Q: The target is a PPC domain-containing protein from unclassified Elusimicrobiota: MIFKLNYGEDITQAITEKCRRKKIKSAFVFFIGAVKIATIGYYNQKTKKYKKIFINKPMEIVSGIGNISVKEGKQFLHAHISLADKKGKLSGGHLFSPTIVFACEVFIIPQKQKLVRKFDEKTGLFLW

The starting design is a 63-residue minibinder: NTEQLSREVIDAFRRFVAAKRNGSPDVAERFEEYQEASRRHYRSVKRENGDDPDDPMEEEFEL

Modelled complex:
């Protein structure tokens, strides 16, 4: 399934809402485009907490890669994003909101296997 | 908190887009509200990370 997001949408909200409406509970997700702003994170494996970076400038989406699963009874997008600035310098990490679309083309491959995330004490993350 | 401020940024940008699409006379005001929401979110992220919330934020805003 291939579609585009609208200008001004939040990537996570828009993809999650699309999957909810289409009753897609398990999928591979890939996206490219450009954002007005982005929020990315790095997981500190010792403290088990994210450090977030808010990027308040236009960026190219070099790659967005993730999956849809079920977390606590709801569709959940887990994605990582690679971004390029106007000089082509790359940065990236775990995708967080707000990350606001300038233009975004999305490819979703629904999967038959049900993926359900549960809390994992070793990592401190919800994993399927 | 940072999660609430994140939603405020999203909502403010949506109001700006709607005003711009409709040719509303308040487009500039909606854009300023978005800019301020973004600055509040940035400061909150900096505080949450243990950084200085007064660190300069790179901004490239366009109407």
């Amino acid at each position: 399934m291939i579609f585009k997001l609208n200008y001004g949408e939040d990537i996570t909200q828009a993809i999650t809402e699309k999957c909810r409406r289409k009753k897609i509970k398990s999928a591979f997700v890939f996206f490219i485009g450009a954002v007005k702003i982005a929020t990315i994170g790095y997981y500190n494996q010792k403290t088990k907490k994210y450090k977030k970076i808010f990027i308040n400038k236009p960026m190219e989406i070099v790659s967005g890669i993730g999956n849809i699963s079920v977390k606590e009874g709801k569709q959940f997008l887990h994605a990582h994003i690679s971004l390029a600035d106007k000089k082509g310098k790359l940065s990236g990490g775990h995708l967080f909101s707000p990350t606001i679309v300038f233009a975004c083309e999305v490819f979703i491959i629904p999967q038959k296997q049900k993926l359900v995330r549960k809390f994992d004490e070793k990592t401190g993350l919800f994993l399927w | 908190n940072t999660e609430q401020l994140s939603r405020e940024v999203i909502d403010a940008f949506r109001r700006f887009v709607a005003a711009k699409r409709n040719g509303s006379p308040d487009v500039a005001e909606r854009f300023e509200e978005y800019q301020e929401a973004s600055r509040r979110h940035y400061r909150s992220v900096k505080r949450e990370n243990g950084d200085d919330p007064d660190d300069p934020m790179e901004e490239e805003f366009e109407l």

Where does it sit?

A: On a patch made mostly of strands and loops. The binder's first helix lies against target Y7, G8, P98 and I100, its second runs past target F54, K52 and K51, and its tail loop reaches target N56, K57 and K86. All structures and outcomes here are computed, not measured.

Q: Binder V9, in the first helix, rests on target P98. Does V9D bring stronger predicted binding than the starting design has?

A: No, predicted binding weakens sharply, and no reliable placement of the binder emerges. The likely cause is the cost of burying a charged carboxylate against a nonpolar proline ring.

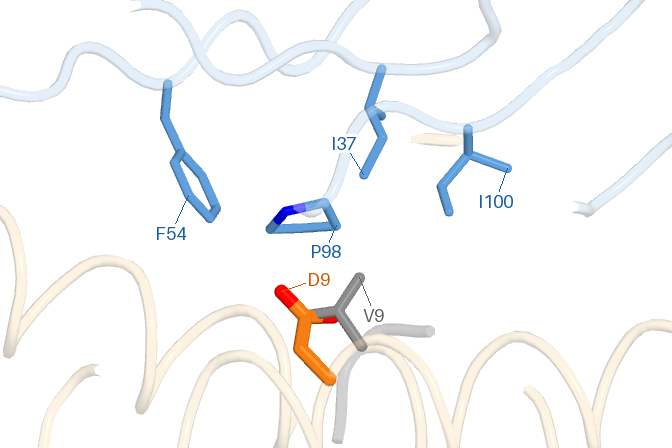
V9D beside target I37, F54, P98 and I100, with the old side chain gray, the new one orange and target residues blue. Here and below, any dashes link polar atoms that lie close in one sampled model; the discussion ignores those that don't recur across predictions.

Q: Binder F13 lies against target Y7, G8, K36 and I100, second-helix S38 meets target F54, and loop residue D51 grazes target K51. Would F13I+S38W+D51Q make binding worse or better?

A: Neither, as predicted. I13 keeps only target I100, W38 spreads over target I37, F54, N56 and P98, and Q51 remains marginal. The tryptophan may offset the lost phenyl ring, though their effects aren't separated. The starting design stays.

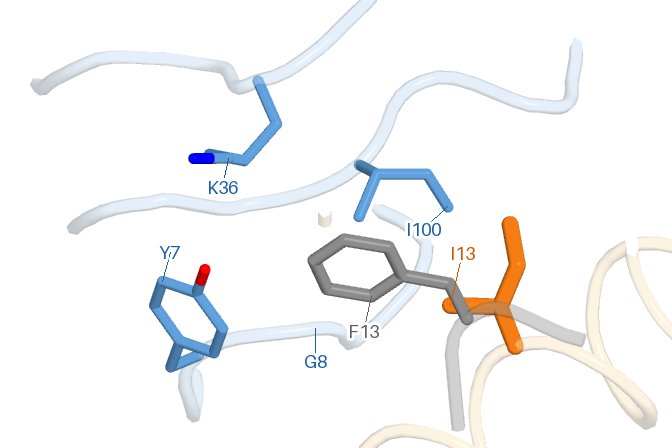
F13I with target Y7, G8, K36 and I100.

Q: V9I+E62W changes the valine on target P98 and a tail glutamate that brushes target K36. True or false: it no longer binds as well as the starting design.

A: False; it is predicted to bind about as well, and isn't kept. I9 still covers target P98, and W62 makes a backbone hydrogen bond to target K36. Position 9 apparently has room for a slightly larger nonpolar group.

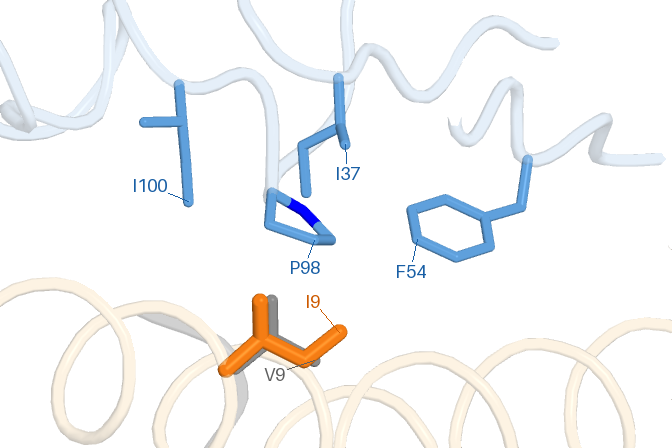
V9I with target I37, F54, P98 and I100.

Q: Binder H41, in the second helix, sits against target F54 and P98. Is H41Y beneficial, detrimental or neutral?

A: Beneficial, with a large predicted gain that makes this the best design so far. Y41 retains both contacts and adds hydrogen bonds to target T39 and the backbone of target S97. The longer side chain probably brings its hydroxyl to partners that histidine cannot reach.

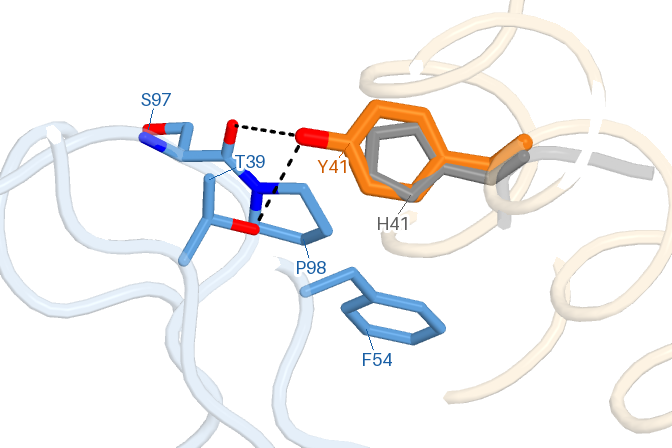
H41Y among target T39, F54, S97 and P98.

Q: With Y41 carried forward, does E59R strengthen binding? This tail glutamate only skims target N56.

A: No; predicted binding matches the best design so far, so E59 stays. R59 finds no lasting partner, which may be why reversing the charge matters little.

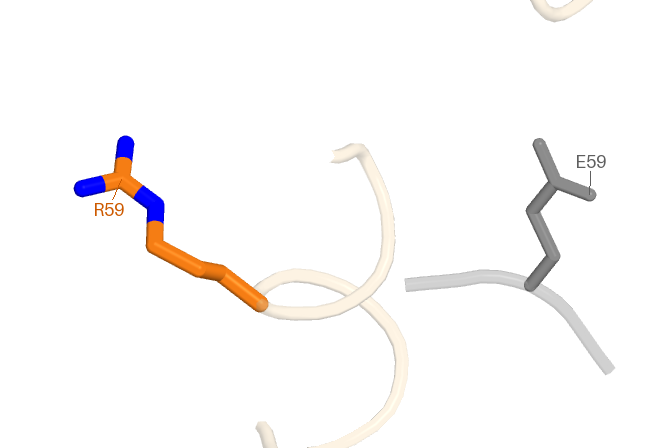
E59R, with the old binder laid onto the new pose and no target residue near enough to draw.

Q: Its neighbor E58 lies along target K57 and forms a salt bridge with it. Would E58D make binding worse or better?

A: Neither, in the prediction, and it isn't adopted. D58 preserves both interactions, presumably because the loop and the flexible lysine accommodate a shorter acid.

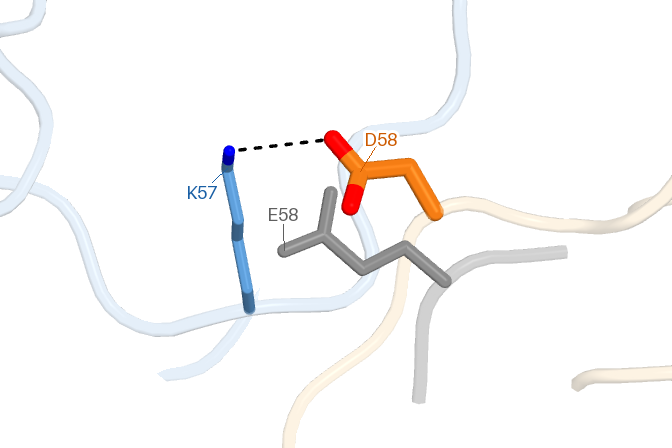
E58D beside target K57.

Q: In the first helix, S6 hydrogen-bonds to the backbone of target S97, while F13 contacts target Y7, G8, K36 and I100. True or false: S6A+F13Y binds less well than the best design so far.

A: False; it is predicted to bind better, and both mutations are kept. A6 gives up its hydrogen bond, but Y13 makes one to target Y7 while holding the ring's other contacts. That hydroxyl is a plausible contributor, although neither mutation is assessed alone.

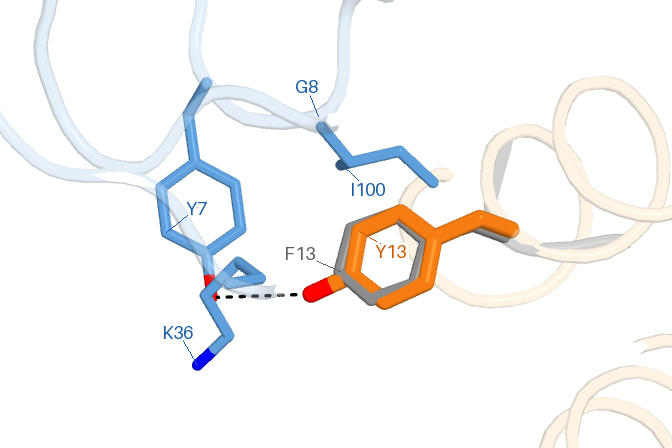
F13Y with target Y7, G8, K36 and I100.

Q: Second-helix F31 has no stable target contact. Y41 bonds to target T39 and S97, and tail residue M57 leans on target F54 and N56. Which label fits F31L+Y41F+M57G: beneficial, detrimental or neutral?

A: Detrimental to predicted binding, so it is dropped. F41 still packs but cannot make the hydrogen bonds, and neither G57 nor L31 engages the target. The tail's salt bridges to target K57 and K86 also disappear. The missing hydroxyl and a floppier tail could both contribute.

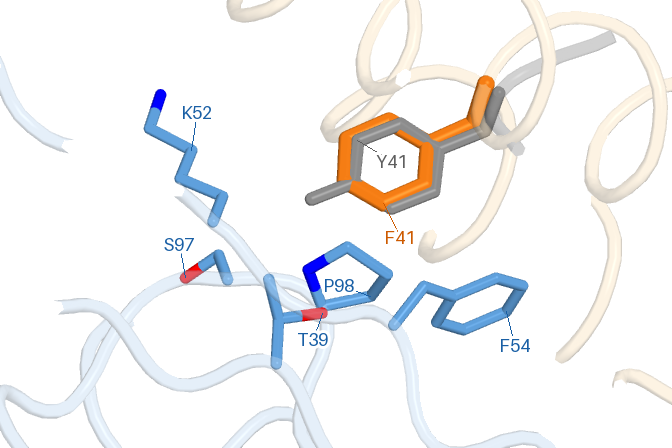
Y41F among target T39, K52, F54, S97 and P98.

Q: Binder D51, in the loop after the second helix, hardly reaches target K51. Does D51E give stronger binding?

A: No; modelled binding is about level, and D51 stays. The longer E51 forms a salt bridge with target K51, but binder E60 loses its bridge to target K86, so the changes may cancel.

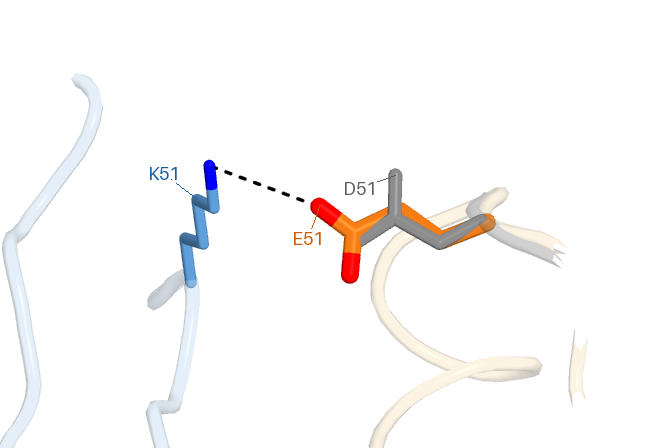
D51E beside target K51.

Q: Binder Y13 hydrogen-bonds to target Y7 and fits against target G8, K36 and I100. Would Y13Q make binding worse or better?

A: Worse, by prediction, so Y13 remains. Binder Q13 still meets target G8 and I100 but loses target Y7 and K36. Glutamine can hydrogen-bond, yet seems to lack the reach and broad face of tyrosine.

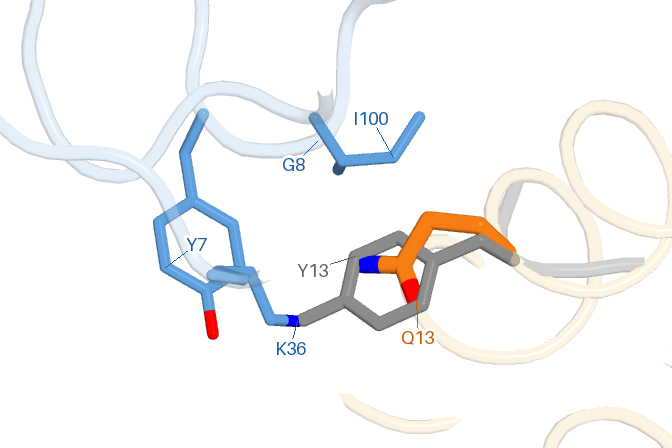
Y13Q with target Y7, G8, K36 and I100.

Q: Neither V27 in the second helix nor F61 in the tail touches the target consistently. True or false: V27L+F61W binds less well than the best design so far.

A: False; expected binding is much the same, and neither is carried forward. L27 stays off the interface, while W61 reaches target N56, a peripheral contact that seems to add little here.

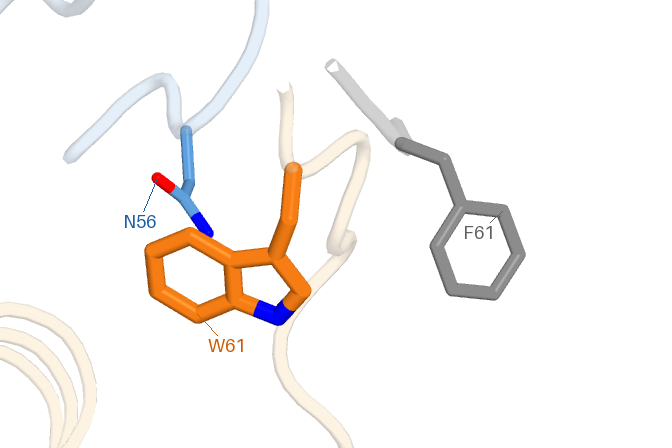
F61W beside target N56.

Q: Binder V9 covers target P98, second-helix Y42 meets target F54, and E60 lies on target K57 while pairing with target K86. Is V9I+Y42M+E60D beneficial, detrimental or neutral?

A: Detrimental, with a large predicted loss, and it is set aside. I9 and M42 keep their partners, but D60 loses the salt bridge and binder M57 leaves target F54. V9I was tolerated earlier, as was losing that bridge, so suspicion falls on removing the ring at 42, or on the combination.

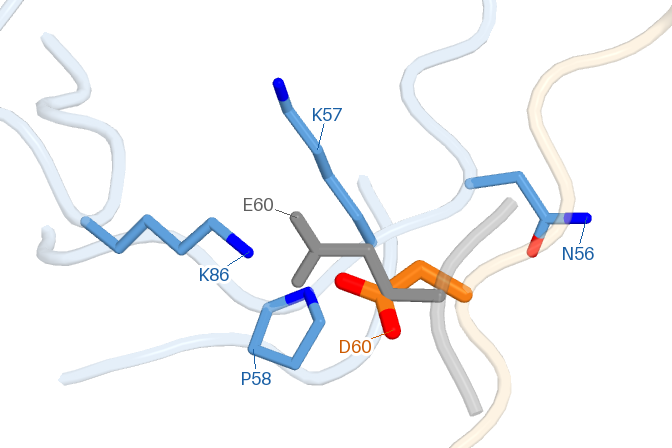
E60D with target N56, K57, P58 and K86.

Q: Y13F+E29Q+Y41H reverts the tyrosines bonded to target Y7, T39 and S97, and alters a second-helix residue with no regular partner. Does it strengthen binding?

A: No, predicted binding weakens greatly, so the tyrosines stay. F13 and H41 still pack but lack those hydrogen bonds, and Q29 remains uninvolved. This fits the earlier gain from H41Y alone and suggests that rings by themselves are only part of what these sites favor.

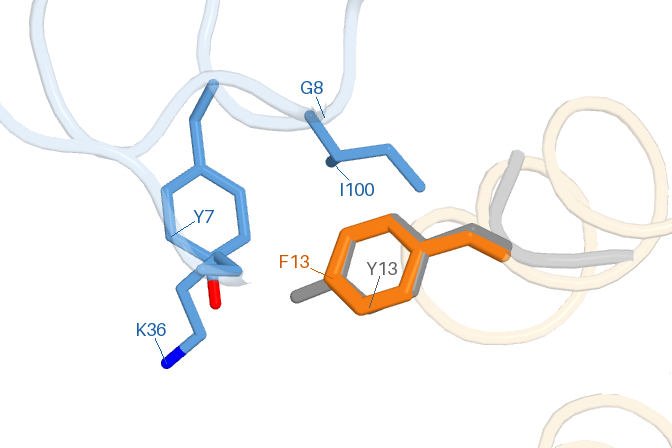
Y13F with target Y7, G8, K36 and I100.

Q: Returning to binder E60, which contacts target K57 and bridges to target K86, would E60Y make binding worse or better?

A: Neither, as modelled, and E60 is retained. Y60 gives up the salt bridge and lies against target K57 and P58. Added packing may stand in for the charge pair, or the pair may simply be worth little.

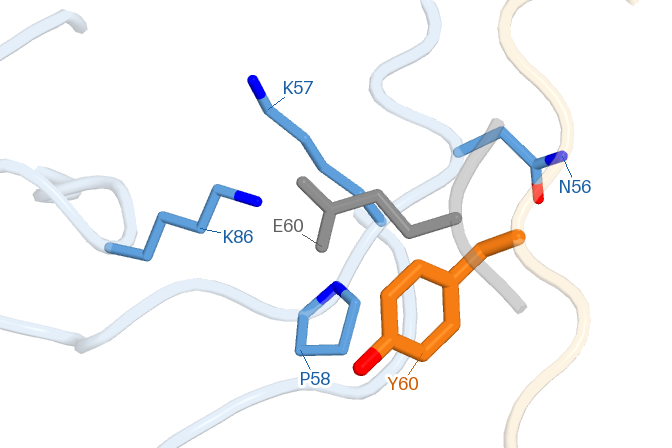
E60Y with target N56, K57, P58 and K86.

Q: In the tail loop, D51 grazes target K51, E59 grazes target N56, and F61 has no steady partner. True or false: D51E+E59A+F61W binds less well than the best design so far.

A: False; predicted binding improves, and all three are kept. E51 bridges to target K51, while A59 and W61 settle against target N56. Binder M57 leaves that asparagine, and E58 loses its bridge to target K57. D51E and F61W each appeared in neutral designs, so the gain may come from E59A or from the mutations acting together.

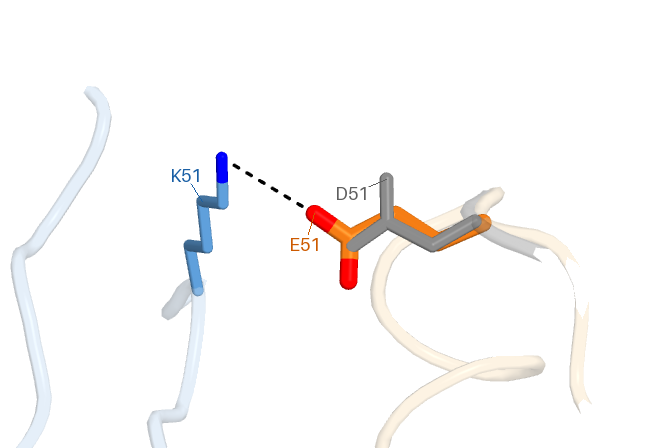
D51E next to target K51.

Q: Binder V17, in the first helix, touches target Y7. Is V17I beneficial, detrimental or neutral?

A: Neutral in the prediction, so V17 stays. I17 touches the same tyrosine, and its extra carbon apparently finds nothing more to grip.

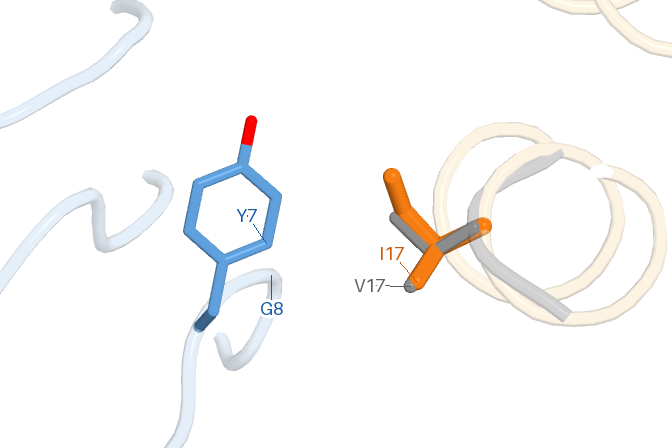
V17I beside target Y7 and G8.

Q: First-helix R14 now only brushes target G8. In the second helix, S38 meets target F54 and E48 forms a salt bridge with target K52. Does R14M+S38E+E48S bring stronger binding?

A: No, predicted binding falls steeply, and the design is discarded. With no dependable pose, contacts cannot explain the loss. A charge forced against target F54 could be costly, as could removing the salt bridge, but no single mutation can be blamed.

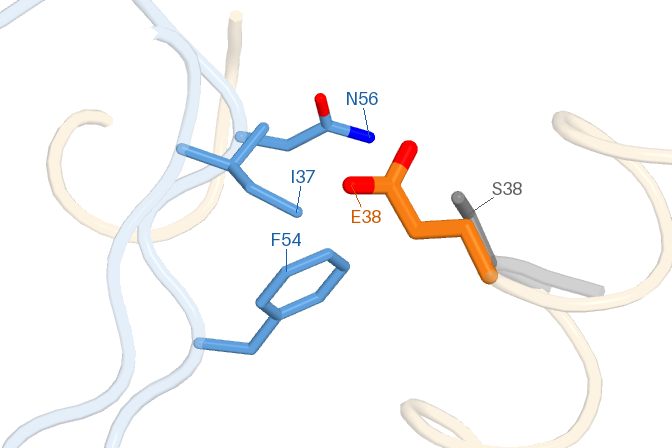
S38E, with the variant laid onto the earlier design's pose, near target I37, F54 and N56.

Q: In the current tail, E58 makes only glancing contact with target N56. Would E58D make binding worse or better in this setting?

A: Neither, according to the prediction, and E58 stays. D58 skims target N56 and K57, and binder M57 regains target N56. Such a loosely engaged acid probably has little influence at either length.

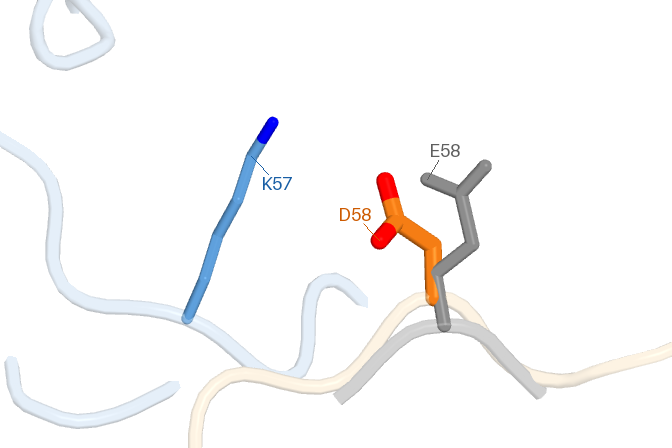
E58D next to target K57.

Q: Which design comes out best overall?

A: The one carrying S6A+F13Y+H41Y+D51E+E59A+F61W, which has a confidently modelled interface and is predicted to bind far better than the start: NTEQLAREVIDAYRRFVAAKRNGSPDVAERFEEYQEASRRYYRSVKRENGEDPDDPMEAEWEL

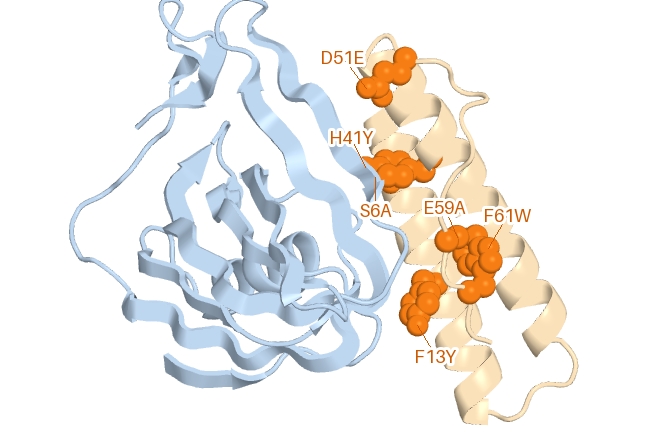
The whole final complex, with the target pale blue, the binder pale orange and side chains that differ from the start as orange spheres.

Q: What does this target want from a binder?

A: The predictions favor aromatic rings that both pack and hydrogen-bond. The clearest case is binder Y41, lying on target F54 and P98 while bonding to target T39 and the backbone of target S97. Binder Y13 plays a similar part by target Y7 and I100. Around them, the favored design has aliphatic side chains at 9, 10 and 17, with valine or isoleucine tolerated at 9 and 17, and keeps Y42 and M57 on target F54.

Toward the edge, it pairs binder E48 and E51 with target K52 and K51, and places A59 and W61 against target N56. Individual tail salt bridges appear negotiable. The predictions argue against an acid at 9 and against replacing the tyrosines at 13 and 41. An acid at 38, methionine at 42 and glycine at 57 also deserve caution, though that evidence comes only from combined mutations.